Scientist: The target is a DUF2087 domain-containing protein from Alphaproteobacteria: MLGMQDKTIDNALLALRKQIIRAGGKGLNHVEVLLRQRGVDMPRVMPPKRQDAAKRGHMRLLVLEALIDGPKPLTGIAEYVSARRPEIDYSVAYTRCGQCLAKLRNAGRVRREGRMWRNRR

The starting nanobody, with residues numbered sequentially along the chain, is: QVQLVETGGGLVQAGGSLRLSCAASGNISRIRITGWYRQAPGKQRELVAAISSLGSTGYADSVQGRFTISRDNAKNAVYLQMNSLTPEDTAVYFCNAKERSPDRDYYYYDYWGQGTQVTVSS

The predicted pose of the binder on its target:
């Protein structure tokens, strides 16, 4: 850029991404598209710590929503949930989604076929 | 890239019905999930209903049996029929569409409408 270095642009996009993830704001998708188009690695950003039990109920709903577009492995469900709950890092999302799926299976709401989980209804 | 326009909100008496509409435009070929969320004052935004591009649906327990989500592929529109409304259904309702990423397995981009107010009086 004639008036700005490429590193400066990439750093600004990474800073905006971090701000959106931590604050829970909108626009994350657009910023990540721009970073991908520029070939910039996107590090994991630690969101604020989880604050209450109501967020666990919203995780269950997100798990079920993830499955209406077809079966997914636990890794795919965790990606879906962590992208929509940026305050939870992926490894925590993976563990909690696994626990949530087990409860949903015991309640007859999902089933497991090999590595794939799917809605029963 | 994707624009969502919501209509159909308003004031209704308890026991009444409303139908929300969400029209999608722009680059919509990769939209796989469309749905409705709602946010009441002092509460977090919550999923109400969602429909996949293949017609599979899901509902929050609180609306199961009272609300119906449907899709009109010719108009690129998604509808939420809300029956037997109660004051607890009062909220801003948001249309949401999820575009499946071509580059990352099981990753989706979210698009949001502006929201439409639904108020259910007792």
């Amino acid at each position: 850029m004639l008036g700005m270095q490429d590193k400066t642009i990439d750093n600004a996009l990474l800073a905006l991404r971090k701000q959106i993830i931590r604050a829970g704001g909108k626009g994350l998708n657009h910023v990540e598209v721009l970073l991908r188009q520029r070939g910039v690695d996107m590090p994991r950003v630690m969101p604020p710590k989880r604050q209450d039990a109501a967020k666990r109920g919203h995780m269950r709903l997100l798990v079920l929503e993830a499955l209406i577009d077809g079966p997914k492995p636990l890794t795919g469900i965790a990606e879906y949930v962590s992208a929509r709950r940026p305050e939870i890092d992926y490894s925590v999302a993976y563990t909690r989604c696994g626990q949530c799926l087990a409860k949903l299976r015991n309640a007859g709401r999902v089933r497991r076929e090999g590595r794939m989980w799917r809605n029963r209804r | 890239q994707v624009q969502l326009v919501e209509t159909g909100g308003g004031l209704v008496q308890a026991g009444g019905s409303l139908r929300l509409s969400c029209a999608a435009s722009g680059n919509i070929s990769r939209i796989r999930i469309t749905g409705w969320y709602r946010q009441a004052p002092g509460k977090q935004r919550e999923l109400v209903a969602a429909i996949s591009s293949l017609g599979s649906t899901g509902y929050a327990d609180s609306v199961q049996g009272r609300f119906t989500i449907s899709r009109d592929n010719a108009k690129n529109a998604v509808y939420l029929q809300m029956n037997s409304l109660t004051p607890e259904d009062t909220a801003v309702y948001f249309c949401n569409a999820k575009e499946r990423s071509p580059d990352r397995d099981y990753y989706y981009y979210d698009y949001w409408g502006q929201g439409t107010q639904v108020t259910v009086s007792s």

All the structures and outcomes here come from computation, and none from laboratory measurement.

What happens with isoleucine in place of Tyr108, in the binder's CDR3?

Colleague: The modelled interaction gets much weaker. Tyr108 hydrogen-bonds to the target's Asp69 and Lys72 and lies against them and Tyr80, while its backbone bonds to Arg84. With isoleucine, no reliable binding arrangement emerges. A shorter, branched side chain probably cannot replace the flat ring and its hydroxyl.

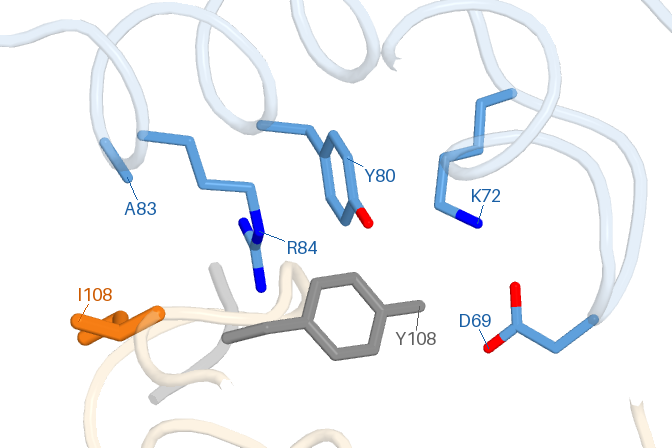
Isoleucine in place of Tyr108 near target Asp69, Lys72, Tyr80 and Arg84, with the old side chain gray, the new one orange and target residues blue. Dashes in these pictures mark polar contacts in a single prediction; only those that persist from model to model count as bonds in the text.

Scientist: And next door, asparagine in place of Tyr107?

Colleague: Predicted binding is reduced. The tyrosine hydrogen-bonds to target Glu32 and rests against Glu79, whereas asparagine only grazes Glu79, Tyr80 and Ala83. The binder's Lys98 also stops packing against target Arg84. A small amide seems to offer too little surface here.

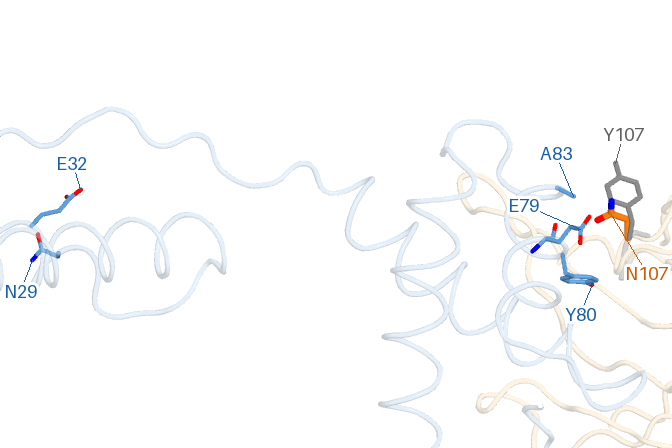
Asparagine in place of Tyr107, with target Glu32, Glu79, Tyr80 and Ala83.

Scientist: How does a design fare with leucine in place of Ala50, in CDR2, and phenylalanine in place of both Tyr108 and Tyr109?

Colleague: The modelled interface deteriorates sharply. Leu50 gains packing against target Glu65 and Ile68, but Phe108 keeps only Tyr80 and the backbone bond to Arg84, and Phe109 lets go of Val33 and Arg36. The binder's Arg32 also loses its salt bridge to target Asp69, and its Ser52 no longer bonds to the Ile68 backbone. The weakened hold on Asp69 is a plausible cause, though no single edit can be blamed.

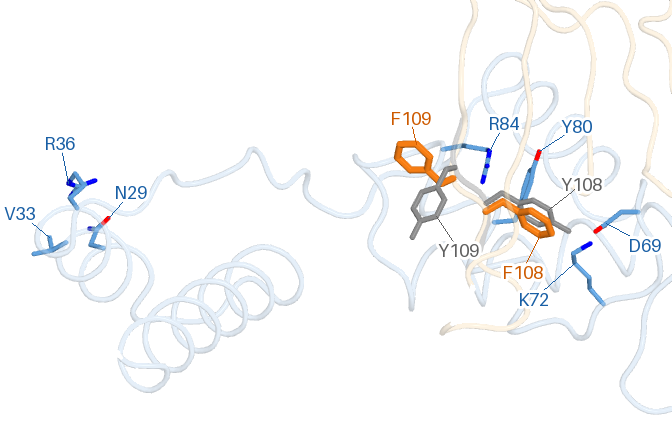
Phenylalanine in place of Tyr108 and Tyr109, with target Val33, Arg36, Asp69, Lys72 and Tyr80.

Scientist: What about tyrosine in place of Arg32, in CDR1, with serine in place of Tyr106 and threonine in place of Tyr108?

Colleague: That is predicted to diminish binding greatly, and the nanobody cannot be placed with confidence. The edits remove the charge that pairs with target Asp69, the Tyr106 ring covering Lys72, Pro73 and Gly76, and the Tyr108 ring. Much of the grip on the target's loop from Asp69 to Pro73 presumably goes with them.

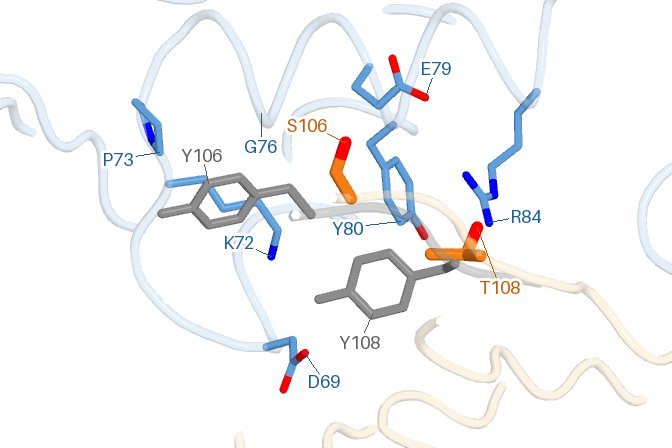
Threonine in place of Tyr108 and serine in place of Tyr106, overlaid on the earlier pose with target Asp69, Lys72, Pro73 and Gly76.

Scientist: Suppose we take arginine in place of Ile33, arginine in place of Tyr108 and asparagine in place of Tyr109.

Colleague: The modelled interaction becomes far weaker. Binder Ile33 originally sits against target Ile68 and Asp69. Now the nanobody docks differently, with its Arg33 bonding to the backbone of target Pro86, and neither Arg108 nor Asn109 makes lasting contact. Adding positive charge apparently cannot make up for the lost packing.

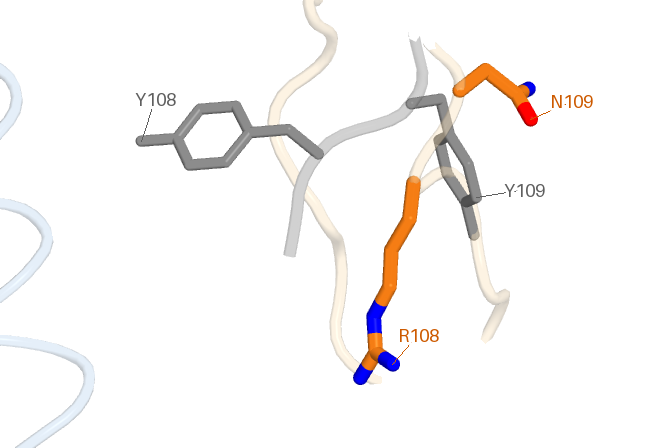
Arginine in place of Tyr108 and asparagine in place of Tyr109, with the old binder overlaid on the new pose and no target residue near enough to draw.

Scientist: And arginine in place of Tyr109, by itself?

Colleague: Predicted binding is essentially unchanged. The tyrosine's packing against target Val33 and Arg36 disappears, and arginine finds no regular partner. Binder Ser52 also loses its bond to target Ile68, and Tyr107 its packing on Glu79. The contacts don't explain why this costs so little, but Tyr109 looks dispensable. The starting sequence remains the working design.

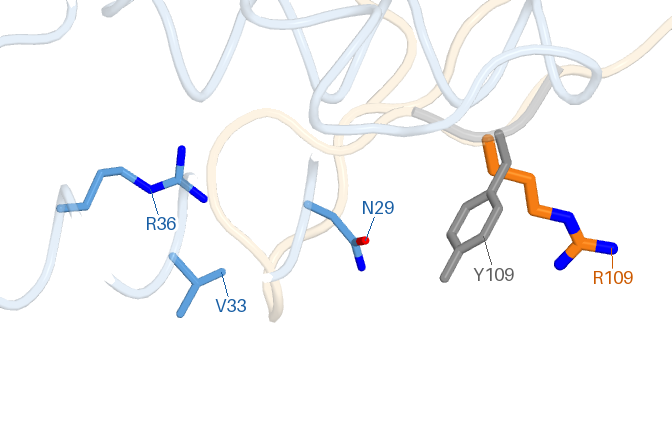
Arginine in place of Tyr109, with target Asn29, Val33 and Arg36.

Scientist: What does isoleucine in place of Ala50 do?

Colleague: The modelled interface improves. Alanine hardly reaches Glu65 and Ile68 on the target's helix, while isoleucine packs against both, probably filling spare room with nonpolar surface. The nanobody shifts, giving up the contact of its Leu47 with Glu65, the bond from its Ser52 to Ile68 and the salt bridge from its Asp61 to Arg60. This becomes the working design.

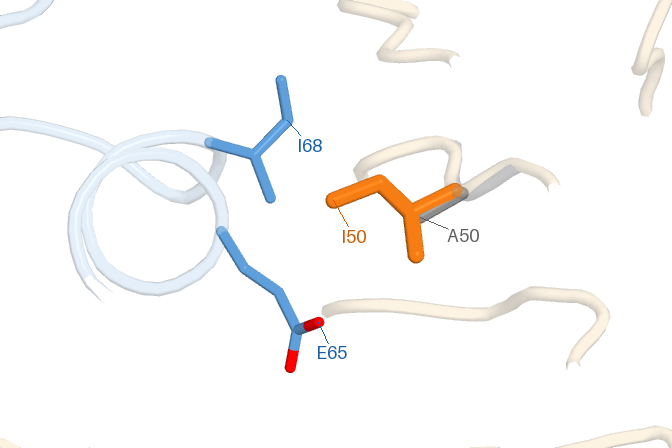
Isoleucine in place of Ala50, with the old binder overlaid on the new pose beside target Glu65 and Ile68.

Scientist: Then how about glutamate in place of Ile50?

Colleague: Predicted binding falls steeply, and no dependable pose remains. Glutamate would put a negative charge beside the target's acidic Glu65 and nonpolar Ile68, where isoleucine packs. Repulsion and the cost of burying a charge are the likely reasons.

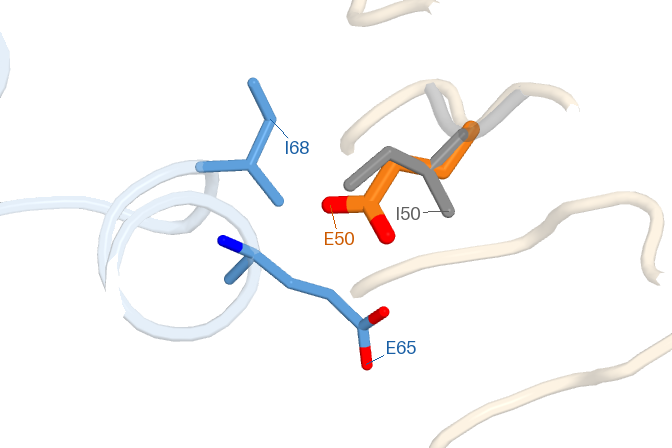
Glutamate in place of Ile50, overlaid on the earlier pose with target Glu65 and Ile68.

Scientist: What comes of alanine in place of Ile50, alanine in place of Gly58, also in CDR2, and aspartate in place of Ser101, in CDR3?

Colleague: Together they are predicted to boost binding. Ala50 keeps contact with target Glu65, Ala58 brushes Leu61, Glu65 and Ile68, and position 101 has no consistent contact before or after. The pose shifts again: binder Ile33 reaches target Tyr80, Leu47 returns to Glu65 and Ser52 regains its bond to Ile68, although Arg104 loses its salt bridge to Glu79. The gain may come from better overall seating, but no edit can be credited separately. All three carry forward into the working design.

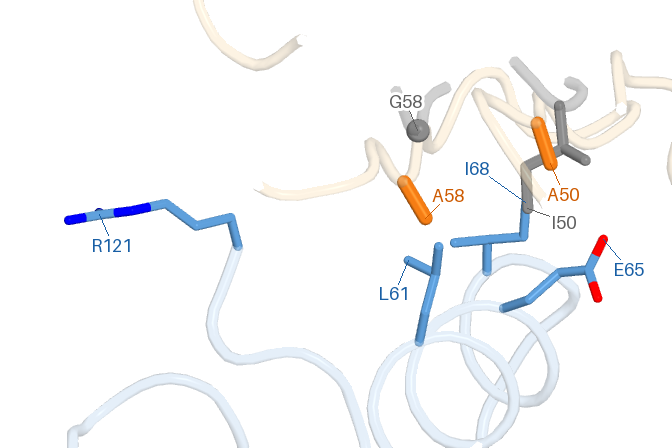
Alanine in place of Ile50 and Gly58, with target Leu61, Glu65 and Ile68.

Scientist: From there, what about isoleucine in place of Leu54, proline in place of Ala58 and asparagine in place of Arg100?

Colleague: The modelled interaction gets considerably weaker. Pro58 packs against target Leu61 and Ile68, and binder Arg104 recovers its bridge to Glu79. However, Ile54 only skims Asp69, on which leucine rests, and Asn100 loses the arginine's salt bridge to it. The losses at Asp69 may outweigh the gains, and proline could also strain the CDR2 backbone.

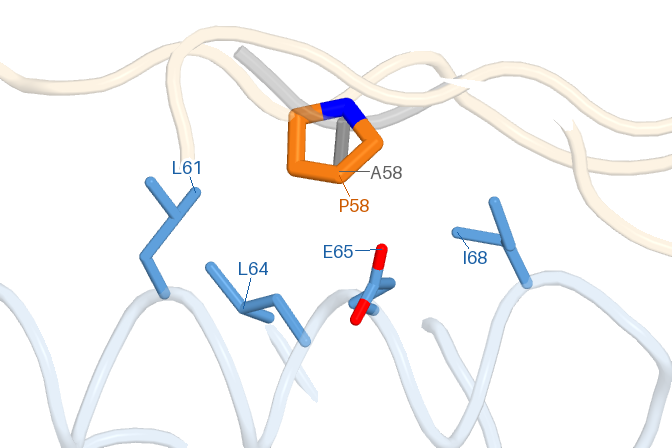
Proline in place of Ala58, with target Leu61, Leu64, Glu65 and Ile68.

Scientist: And aspartate in place of Arg32, serine in place of Ala58 and glutamine in place of Tyr107?

Colleague: Predicted binding is greatly reduced, with no trustworthy model of the complex. Aspartate would turn the salt bridge with target Asp69 into a meeting of like charges, and glutamine removes the ring lying on Glu79. Either could hurt, and the serine's share is unknown.

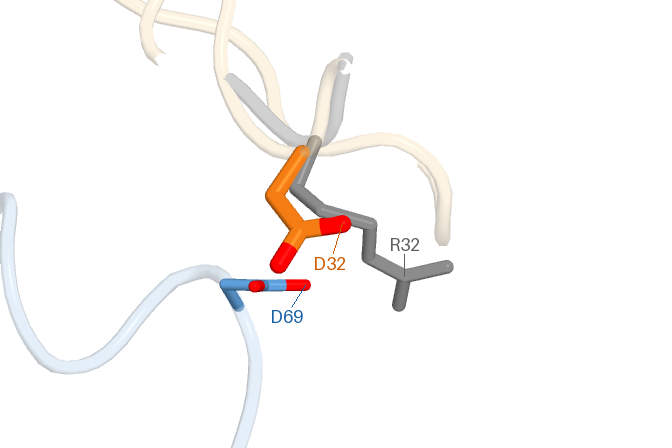
Aspartate in place of Arg32, overlaid on the earlier pose with target Asp69.

Scientist: What does phenylalanine in place of Tyr108 do alone?

Colleague: The modelled interface deteriorates. The ring still lies against target Lys72 and Tyr80, and the backbone bond to Arg84 survives, but the hydrogen bonds to Asp69 and Lys72 vanish. Asp69 also loses contact with the ring and with the binder's Leu54 and Arg100. Since only a hydroxyl is removed, that group probably helps organize the contacts around Asp69.

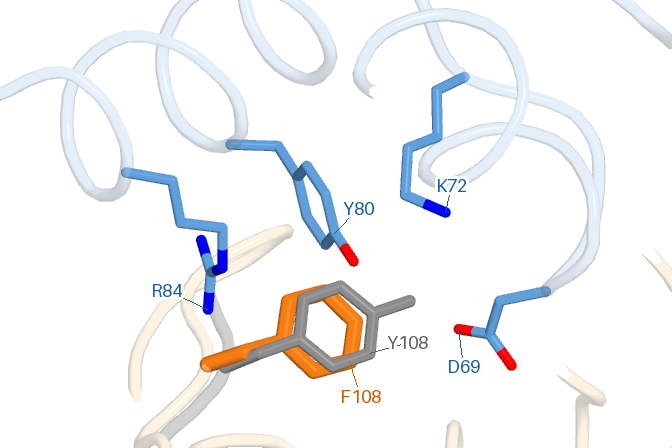
Phenylalanine in place of Tyr108, with target Asp69, Lys72, Tyr80 and Arg84.

Scientist: How about aspartate in place of Leu54, histidine in place of Lys98 and arginine in place of Asp103?

Colleague: These are predicted to diminish binding substantially. His98 hydrogen-bonds to target Glu65, Tyr80 and Arg84, but lacks the lysine's salt bridge to Glu65. Asp54 gives up the leucine's packing on Asp69, perhaps repelled by it, and binder Tyr108 loses its backbone bond to Arg84. Neither residue at 103 holds the target. The new hydrogen bonds seem a poor trade for what is lost.

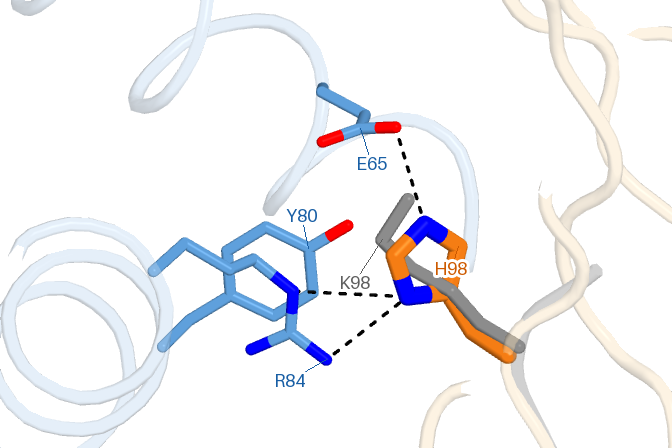
Histidine in place of Lys98, with target Glu65, Tyr80 and Arg84.

Scientist: And tryptophan in place of Asp110, in CDR3?

Colleague: The modelled interaction gets weaker. Aspartate forms a salt bridge with target Arg84. Tryptophan packs against that arginine instead, as does the binder's framework Tyr37, while Lys98 moves off it and the backbone bond from Tyr108 breaks. Arg84 appears better served by an opposite charge than by a bulky ring.

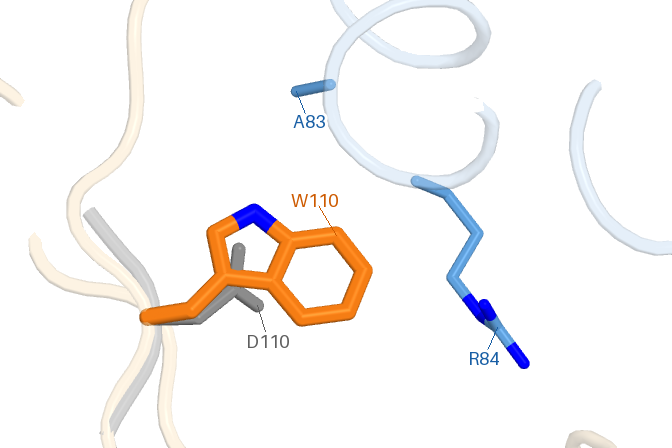
Tryptophan in place of Asp110, with the old binder overlaid on the new pose beside target Ala83 and Arg84.

Scientist: What happens with glutamine in place of Arg32, arginine in place of Ser52 and phenylalanine in place of Tyr59?

Colleague: Predicted binding drops a long way, and the docking becomes uncertain. Glutamine cannot form a salt bridge with target Asp69, and arginine may be too large where serine tucks against the Ile68 backbone. Tyr59 only grazes target Leu61, so it is a less obvious suspect, though the effects can't be separated.

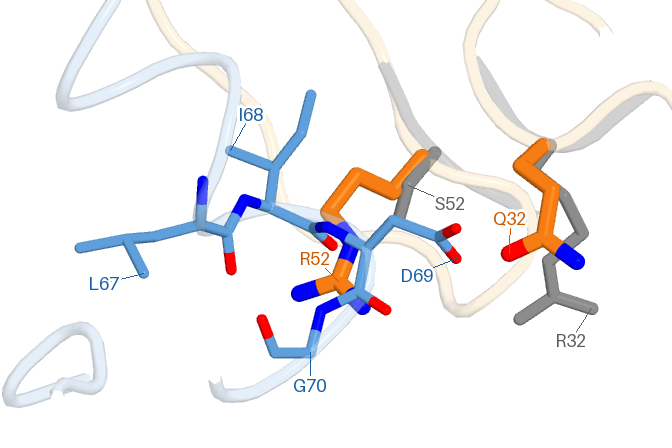
Arginine in place of Ser52 and glutamine in place of Arg32, overlaid on the earlier pose with target Leu67, Ile68, Asp69 and Gly70.

Scientist: What about threonine in place of Ile28, leucine in place of Ile33 and glycine in place of Tyr106?

Colleague: The modelled interface deteriorates severely, leaving no convincing pose. Ile28 has no regular target contact, but Ile33 nestles among target Glu65, Ile68, Asp69 and Tyr80, where leucine's different branching might fit poorly. Glycine removes the ring over Lys72, Pro73 and Gly76 and may loosen CDR3.

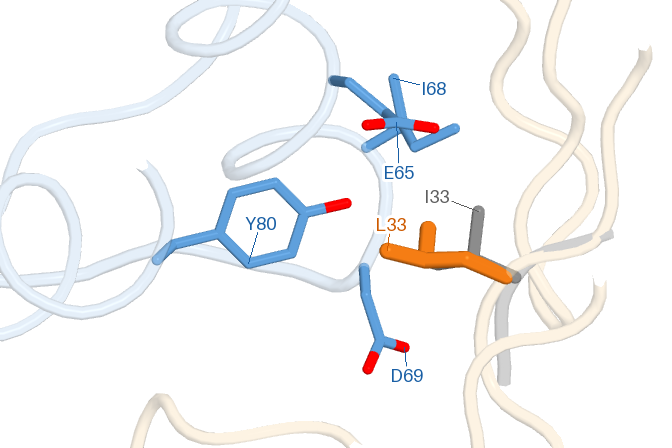
Leucine in place of Ile33, overlaid on the earlier pose with target Glu65, Ile68, Asp69 and Tyr80.

Scientist: And leucine in place of Ala50, by itself?

Colleague: Predicted binding is reduced. Leucine packs against target Glu65 just as alanine does, while binder Ile33 loses Tyr80, Leu47 loses Glu65 and Leu54 loses Asp69. Isoleucine helps at this position when residue 58 is glycine, so size alone is unlikely to be the explanation. Side-chain shape, or tighter space with Ala58, may matter.

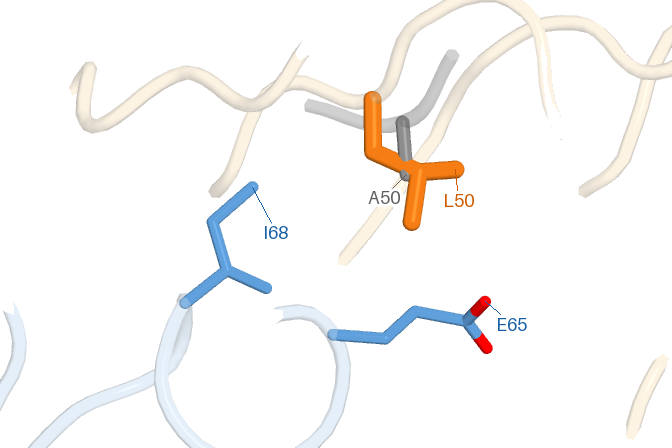
Leucine in place of Ala50, with target Glu65 and Ile68.

Scientist: How does a design do with valine in place of Ile51, arginine in place of Tyr59 and phenylalanine in place of Tyr107?

Colleague: The modelled interaction stays about the same. Positions 51 and 59 remain at the fringe, just brushing target Ile68 and Leu61 respectively. Phe107 rests on Glu79 as tyrosine does, suggesting that the ring matters more than the hydroxyl here. The working design is kept.

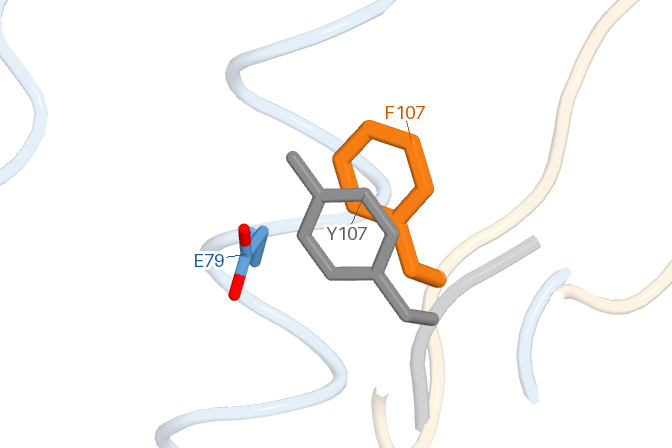
Phenylalanine in place of Tyr107, with target Glu79.

Scientist: Which design is best overall?

Colleague: The one with alanine in place of Gly58 and aspartate in place of Ser101, with position 50 back at alanine. Its predicted binding is much improved over the start, and its interface is modelled with confidence. Its sequence is: QVQLVETGGGLVQAGGSLRLSCAASGNISRIRITGWYRQAPGKQRELVAAISSLGSTAYADSVQGRFTISRDNAKNAVYLQMNSLTPEDTAVYFCNAKERDPDRDYYYYDYWGQGTQVTVSS

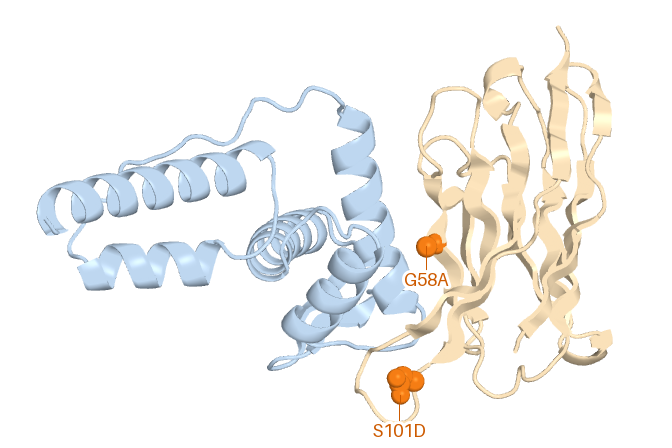
The whole final complex, with the target pale blue, the binder pale orange and side chains that differ from the start as orange spheres.

Scientist: So what does this target want from a binder?

Colleague: The predictions favor a binder that surrounds target Asp69 and covers the neighbouring helices. Single edits support tyrosine at binder position 108, with both ring and hydroxyl, an aromatic ring at 107 against Glu79, and aspartate at 110 opposite Arg84.

Contacts and combined edits suggest, less directly, keeping arginines at 32 and 100 for Asp69 and lysine at 98 for Glu65. They also point to nonpolar packing from Ile33 and Leu54, a small Ser52 against the Ile68 backbone, and Tyr106 over Lys72, Pro73 and Gly76. Position 50 does well as isoleucine alongside Gly58, and the best design has alanine at both. Positions 51, 59 and 109 appear more tolerant.

The predictions argue against acidic side chains facing Glu65 or Asp69, leucine at 50, and replacing the rings at 106 to 108 with small side chains. Extra local packing is favored only when the surrounding interface can accommodate it.